Mutational analysis of a minibinder against a Bacillaceae DUF309 protein

The target was a DUF309 domain-containing protein from Bacillaceae, possibly a single domain of it, with the sequence: MYPKAYIDYLVHFHGDRDYFECHELLEEQWKRDGRPNGWLVLIQIAVAFYHYRRGNMSGALRLIRRAQALLEEARGMIRQLGLDDQALETLLGDTAARIVRGEPYRSVELPIRDRSLYEQCLAACAKQQLAWGQPSDLGNVDVVNKHQRRDRSGILAERERKKRAKAEGK

The starting binder, 65 residues in three helices, was: NPFLEELAPYFPFIDDEDQLFFYFEFYIDDYFRRRGKNSLENLEEIDEEYEELFREFRELWRRRR

Backbone model:
């Protein structure tokens, strides 16, 4: 049905607003699936909102505009992912306009059309003890500044395991 | 460039150019913020500098992988 990484992306996007984690989850899926633009649109949206929340208006606008361009080529996949592609287009346009006007960050909801997807996301949210649709906690520096506060030691260990597995797997 | 050198310790965590791009995207905000260039006032100038910095970042990463 829907990949677990996609469900987890939606949970983090709407639950704790951990946009950095959103990018991490879908980047792996994107590469596994051969880099289809449908995943890339969603990744760019999360990164754009990460920057918008931090006050990087130029970076946010750049990424929203990239997502708008990618969406033109990815509408079919966006619909297959249970999203309303036309509503998503409107959301991106509204977001770009807000940034251009200098309006501050505001949490949004992605336009889920498939009721089954929405119900799966709510169940996953509850399982992770997150509440769907809450605004971002701007005081949570671990989420807002996650690129700076992330522990890199575990990533290095995982990279070494991947290198060894690749060499042995020939 | 001192900013790009700050990022060099992270190169072992970057496997490919897609990861490189996203890693750069998350940290480039810090560069422009330090210089007071995180608004739309100089967007074209910022975009030109961004593209130049990314090219330099990619070349540095390729040399030191």
């Amino acid at each position: 049905m829907y990949p677990k990484a996609y469900i987890d992306y939606l949970v983090h996007f709407h639950g704790d607003r951990d946009y950095f984690e959103c990018h991490e989850l879908l980047e792996e899926q994107w590469k596994r699936d051969g880099r289809p633009n449908g995943w890339l649109v969603l990744i760019q949206i999360a990164v754009a909102f990460y920057h918008y929340r931090r006050g990087n208006m130029s970076g946010a606008l750049r990424l929203i505009r990239r997502a708008q361009a990618l969406l033109e080529e990815a509408r079919g996949m966006i619909r297959q992912l249970g999203l309303d592609d036309q509503a998503l287009e409107t959301l991106l346009g509204d977001t770009a306009a807000r940034i251009v006007r200098g309006e501050p960050y505001r949490s949004v909801e992605l336009p889920i059309r498939d009721r089954s997807l929405y119900e799966q996301c709510l169940a996953a949210c509850a399982k992770q003890q997150l509440a769907w649709g809450q605004p971002s906690d701007l005081g949570n520096v671990d989420v807002v500044n996650k690129h700076q506060r992330r522990d890199r030691s575990g990533i290095l260990a995982e990279r070494e395991r991947k290198k060894r597995a690749k060499a042995e797997g020939k | 460039n001192p900013f790009l050198e700050e990022l060099a310790p992270y190169f072992p965590f970057i496997d490919d150019e897609d990861q490189l791009f996203f890693y750069f995207e998350f940290y480039i905000d810090d560069y422009f913020r330090r210089r007071g260039k995180n608004s739309l006032e100089n967007l074209e100038e910022i975009d030109e500098e961004y593209e130049e910095l990314f090219r330099e970042f990619r070349e540095l990463w390729r040399r030191r992988r």

The target's largely helical site combined a nonpolar and aromatic patch (Phe20, His23, Ile43, Val47, Tyr50) with many basic residues, including Lys31, Arg54, Arg62 and Arg66. The binder met it mainly through helix 2. All structures and binding effects described here were computed, not measured. Each mutant of the binder was compared with the baseline, the best design up to that point.

1. Phe26Leu gave a poorer predicted binder. The phenylalanine had lain against the target's Phe20, His23, Val47, Tyr50 and His147, whereas leucine reached only Phe20. The smaller side chain probably left this pocket underfilled.

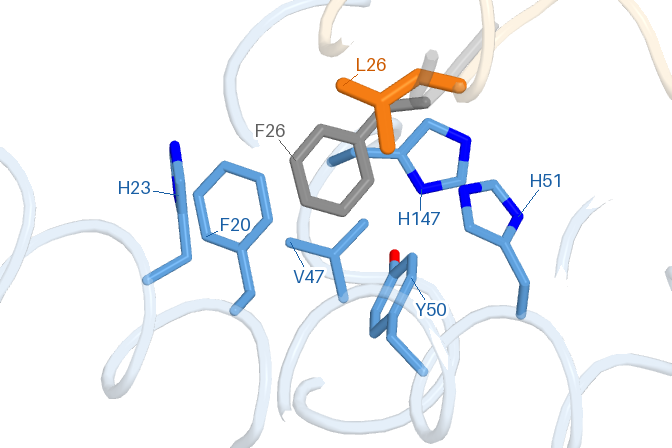
Phe26Leu among target Phe20, His23, Val47, Tyr50 and His147, with the old side chain gray, the new one orange and target residues blue. Throughout, dashed lines are the polar contacts of just the one model drawn; the text follows the consensus of the predictions, so the two can differ.

2. Phe22Tyr with Leu43Ile left predicted affinity about the same, and the baseline stood. The tyrosine kept most of the ring's contacts, exchanged target Trp30 for Val47 and hydrogen-bonded to target Glu27. Isoleucine, like leucine, rested against target Ser58, so both mutations appeared conservative.

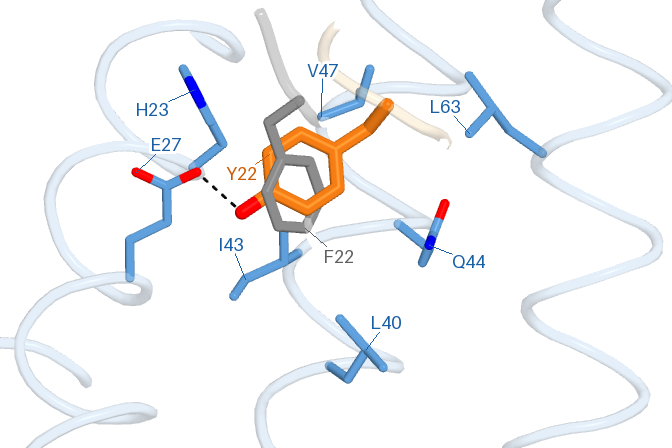
Phe22Tyr with target His23, Glu27, Ile43 and Val47.

3. Phe13Leu with Gln19Lys was predicted to be damaging. In helix 1, leucine lost the phenylalanine's contact with target Ile155. In helix 2, a glutamine that had grazed target Glu27 and Lys31 became a positive charge near that lysine. Lost packing, repulsion or both could have been responsible.

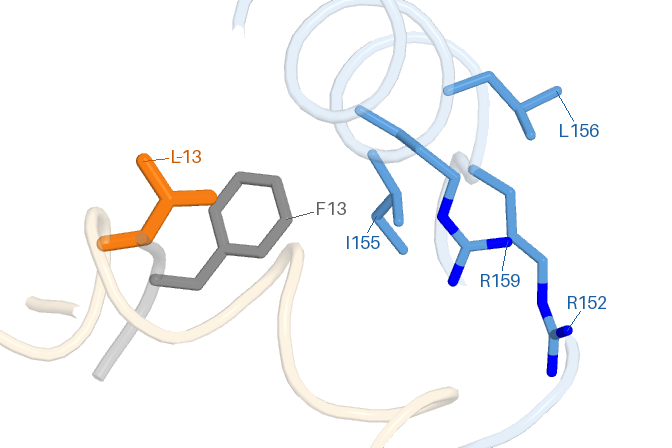
Phe13Leu with target Arg152, Ile155 and Arg159.

4. Tyr27Asn increased predicted affinity and became the baseline. The tyrosine had leaned on target His147 and hydrogen-bonded to its backbone, while asparagine only brushed His147 and Asp151. Elsewhere, binder Phe22 reached target Val47, and binder Glu25 bonded to target His51 through its side chain instead of its backbone, but lost its salt bridge to Arg66. These shifts did not clearly explain the gain.

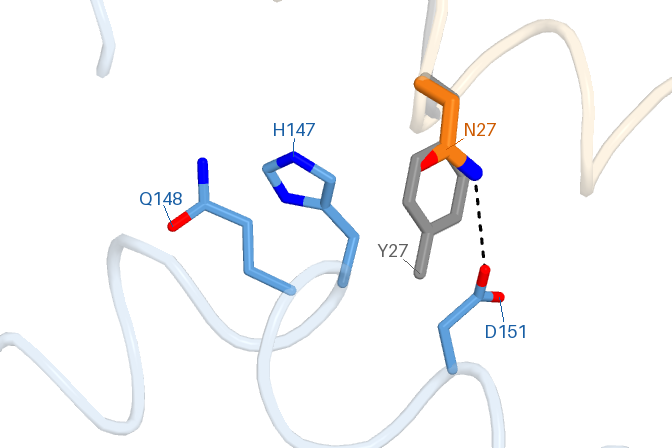
Tyr27Asn with target His147, Gln148 and Asp151.

5. Ser39Ala made the design much less likely to bind, by the model. In the loop between helices 2 and 3, serine had no stable target contact, and alanine only skimmed target Met57 and Ser58. The contacts offered no explanation for so large a loss.

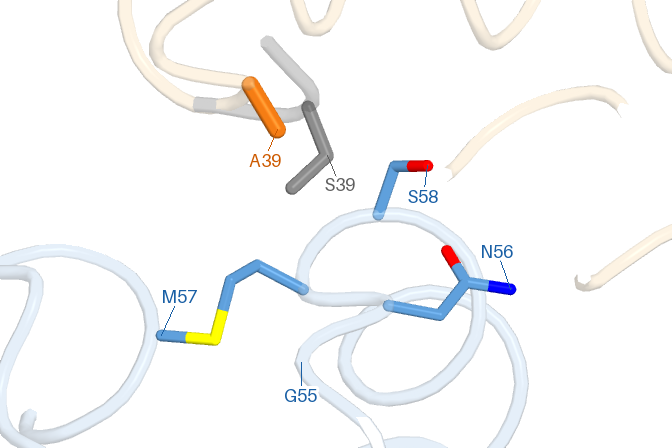
Ser39Ala with target Asn56, Met57 and Ser58.

6. Tyr23Arg with Arg33Lys was expected to be a much weaker binder. Arginine replaced the tyrosine's packing against target Asp151 with a salt bridge, and lysine retained the hydrogen bond to the backbone of target Arg54. With both contacts intact, the cause was unclear.

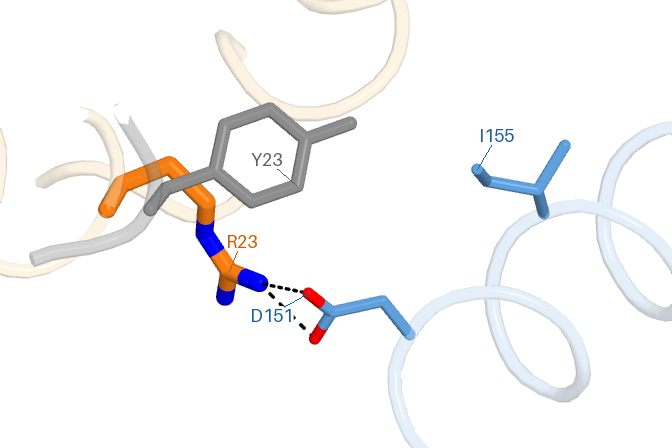
Tyr23Arg with target Asp151 and Ile155.

7. Asn38Leu with Ser39Ala was predicted to be advantageous, and both were carried forward. The asparagine had made no lasting contact in the baseline, but leucine settled against target Gly55 and Asn56 and formed backbone-to-backbone hydrogen bonds with Met57 and Ser58. Binder Leu40 also reached target Leu61. Since Ser39Ala alone had been predicted to be damaging, Leu38 made the difference, perhaps by seating the loop against the target.

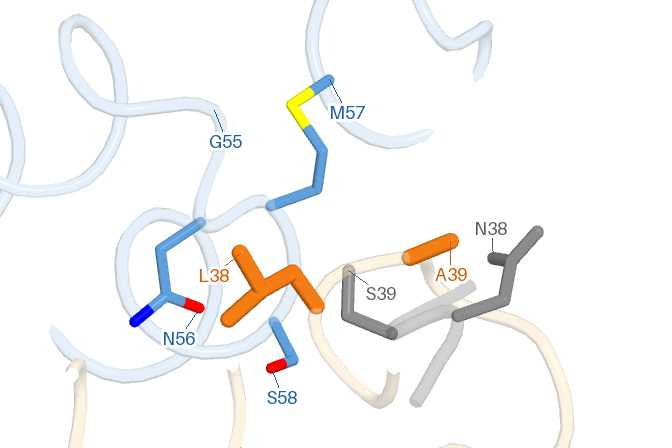
Asn38Leu and Ser39Ala with target Gly55, Asn56, Met57 and Ser58, the old binder superimposed on the new pose.

8. Phe13Leu with Asp16Asn sharply decreased predicted affinity. Leucine touched target Arg159 instead of Ile155, and neutralizing the loop aspartate removed its salt bridges to target Lys31 and Arg35. The lost charge was a plausible cause, although the mutations were not separated.

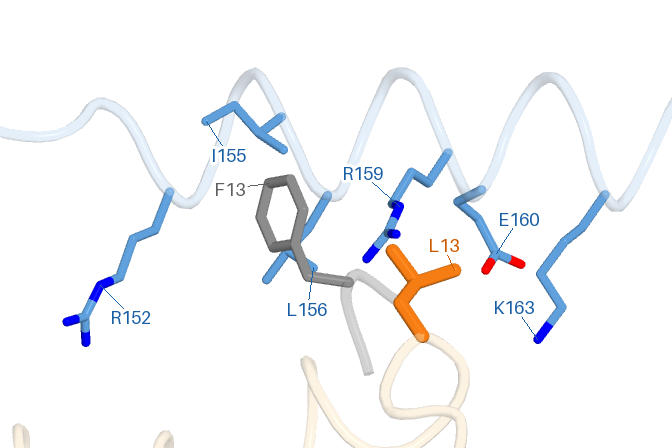
Phe13Leu with target Arg152, Ile155 and Arg159.

9. Arg33Glu produced a far poorer predicted binder. Glutamate turned a like-charge pairing with target Arg54 into a salt bridge, but gave up the arginine's packing there and its hydrogen bond to the target backbone. Binder Leu38 also lost its backbone bonds to target Met57 and Ser58, suggesting that Arg33 helped position the neighboring loop.

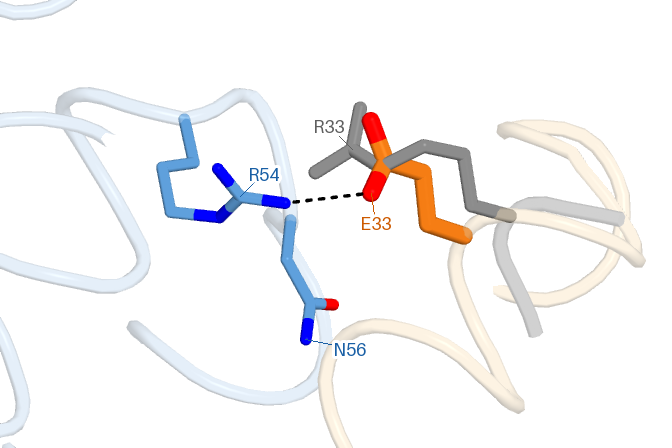
Arg33Glu with target Arg54 and Asn56.

10. Phe21Leu was predicted to be highly damaging. The ring had rested against target Arg66, which leucine scarcely reached, and binder Phe22 lost contact with target Val47. A flat aromatic face probably suited the arginine better than a branched chain did.

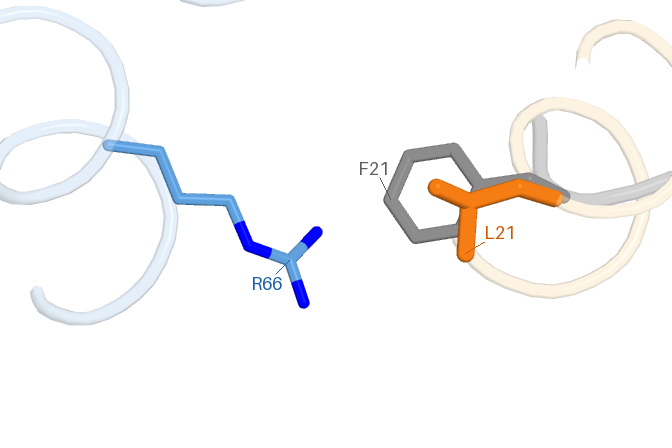
Phe21Leu with target Arg66.

11. With Asp29Met and Leu38Ile, predicted affinity fell steeply. Methionine made nonpolar contacts with target His51, Asn56 and Gly59, but could not replace the aspartate's salt bridge to Arg54 or hydrogen bond to Asn56. Isoleucine lost the leucine's contact with target Gly55 and its backbone bond to Met57. Either mutation could have contributed.

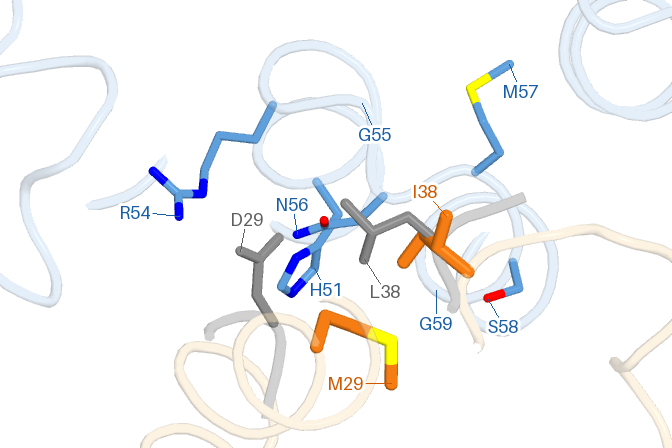
Leu38Ile and Asp29Met with target His51, Arg54, Gly55, Asn56, Met57 and Ser58.

12. Tyr50Asp with Glu51Tyr was far less likely to bind, by the model. In helix 3, the tyrosine had lain against target Arg62 and the glutamate had paired with target Arg66. The mutant could not be placed reliably, so its contacts were unknown, but the ring and the acid were apparently not interchangeable.

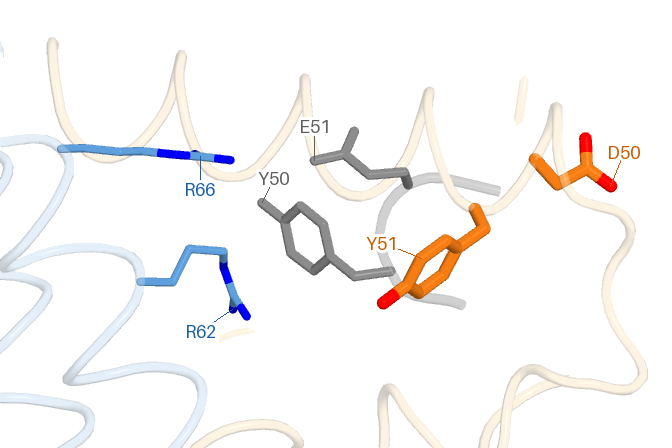
Tyr50Asp and Glu51Tyr with target Arg62 and Arg66, the mutant superimposed on the baseline's pose.

13. Tyr23Met with Leu43Met was expected to be a weaker binder. Position 23 lost its light contact with target Arg152, while position 43 shifted from target Ser58 to Leu61 and Arg62. The new packing brought no net benefit, and neither mutation could be singled out.

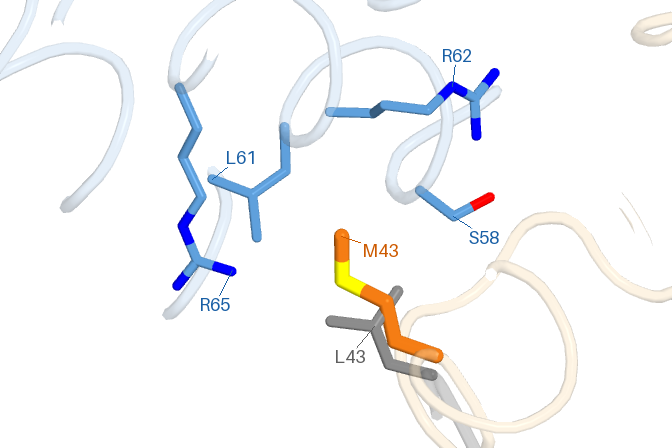
Leu43Met with target Ser58, Leu61 and Arg62.

14. Tyr23Glu greatly decreased predicted affinity. Glutamate formed a salt bridge with target Arg150, where the tyrosine had only grazed Arg152, yet binder Leu38 lost its backbone bonds to the target. Acidic, basic and nonpolar replacements had now all appeared in poorer predicted binders, hinting that the ring mattered beyond its sparse contacts.

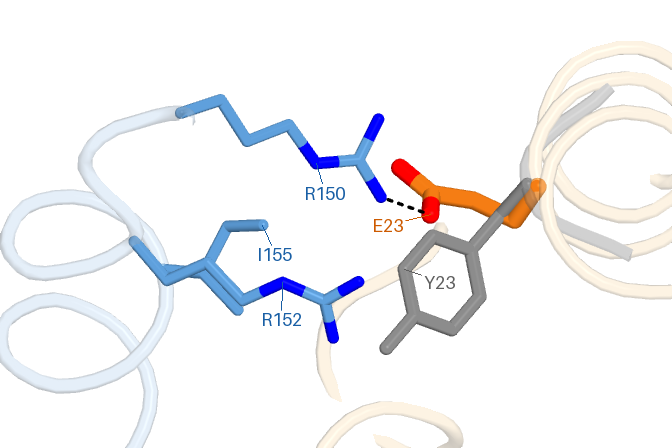
Tyr23Glu with target Arg150, Arg152 and Ile155.

15. Phe13Glu with Asn27Tyr gave a better predicted binder, which became the baseline. Glutamate kept the contact with target Ile155 and added salt bridges to Arg150 and Arg152. The restored tyrosine regained its packing and hydrogen bond at target His147, and binder Tyr23 now engaged target Arg150. Because asparagine had earlier outperformed tyrosine at position 27, charge pairing by Glu13 was the likelier cause, though it was never tested alone.

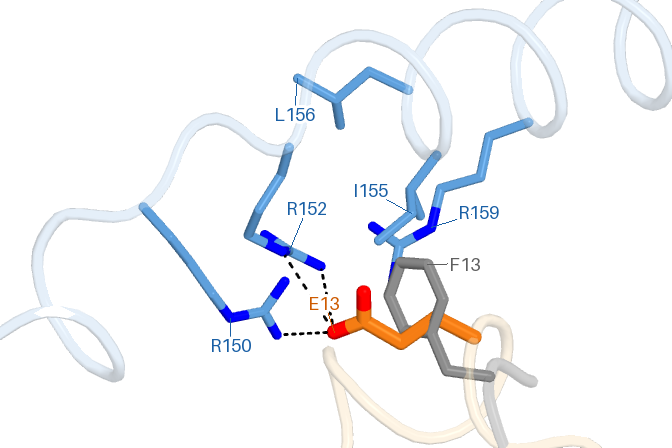
Phe13Glu with target Arg150, Arg152 and Ile155.

16. Asp29Ser left the design much less likely to bind, by the model. Serine still touched target Asn56 but lost the hydrogen bond to it and the salt bridge to Arg54. This lone mutation pointed to a need for the carboxylate, which methionine had also lacked.

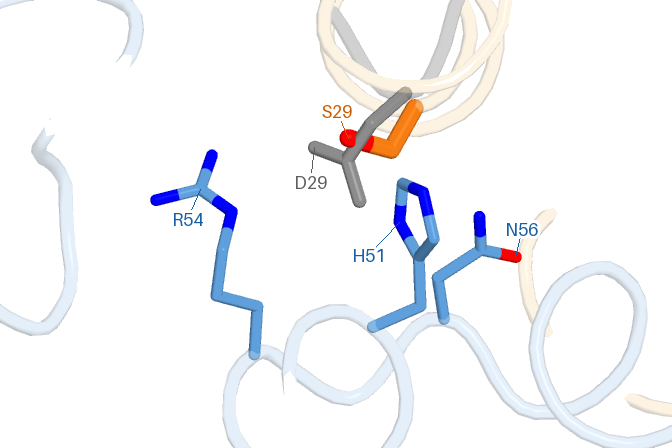
Asp29Ser with target His51, Arg54 and Asn56.

17. Asp29Arg with Tyr50Ile was predicted to be severely damaging, and no dependable complex emerged. The mutations replaced the acidic partner of target Arg54 with a positive charge and removed the ring beside target Arg62. Losing Asp29 might have been enough, as the serine mutant suggested.

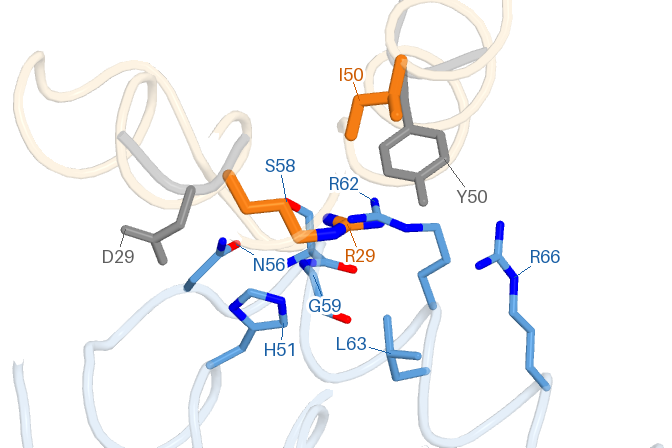
Asp29Arg and Tyr50Ile with target His51, Asn56, Arg62 and Arg66, the mutant superimposed on the baseline's pose.

18. Glu13Leu with Phe26Leu was expected to be a far weaker binder, and its placement was uncertain. It removed both the acid paired with target Arg150 and Arg152 and the ring in the pocket around target Phe20. Phe26Leu had already lowered predicted affinity alone, and the lost charge may have compounded this.

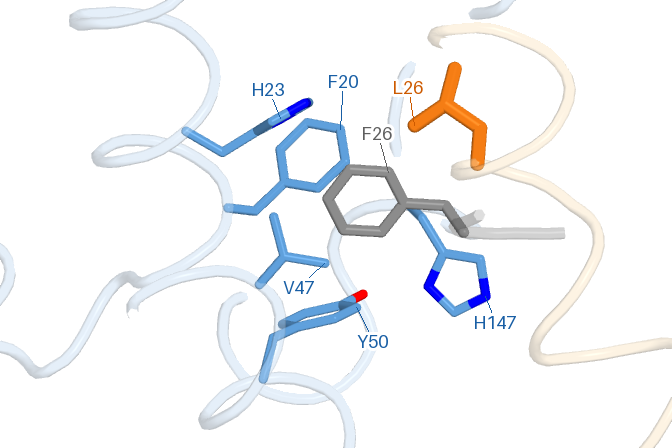
Phe26Leu with target Phe20, His23, Val47, Tyr50 and His147.

The best design was mutant 15, which differed from the start by Phe13Glu, Asn38Leu and Ser39Ala. It was a far better predicted binder, with a confidently modelled interface and the sequence: NPFLEELAPYFPEIDDEDQLFFYFEFYIDDYFRRRGKLALENLEEIDEEYEELFREFRELWRRRR

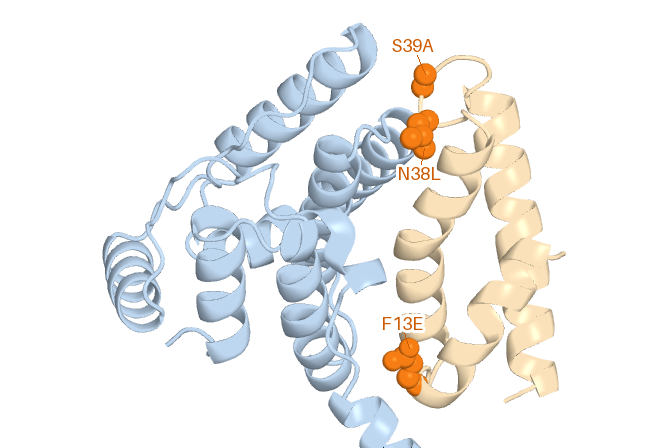
The final complex, with the target pale blue, the binder pale orange and side chains that differ from the start as orange spheres.

Overall, the predictions favored aromatic side chains along the binder's helix 2: Phe26 in the pocket around target Phe20 and Val47, Phe or Tyr at 22 beside target His23, Phe21 near target Arg66, and Tyr23 near target Arg150. Binder position 27 accepted Asn or Tyr. They also favored well-placed acids, most clearly binder Asp29 facing target Arg54 and Asn56. Support came only from paired mutations for binder Glu13 at target Arg150 and Arg152, Asp16 at target Lys31, and Tyr50 and Glu51 at target Arg62 and Arg66. Binder Arg33 and Leu38 appeared to hold the loop against target residues 54 to 58.

The predictions disfavored shrinking binder Phe21 or Phe26 to leucine, removing the charge at 29, and introducing Ala39 without Leu38. Although the site was basic, glutamate at binder position 23 or 33 sharply lowered predicted affinity despite forming a salt bridge, so a new charge pair was no substitute for the side chain it displaced there.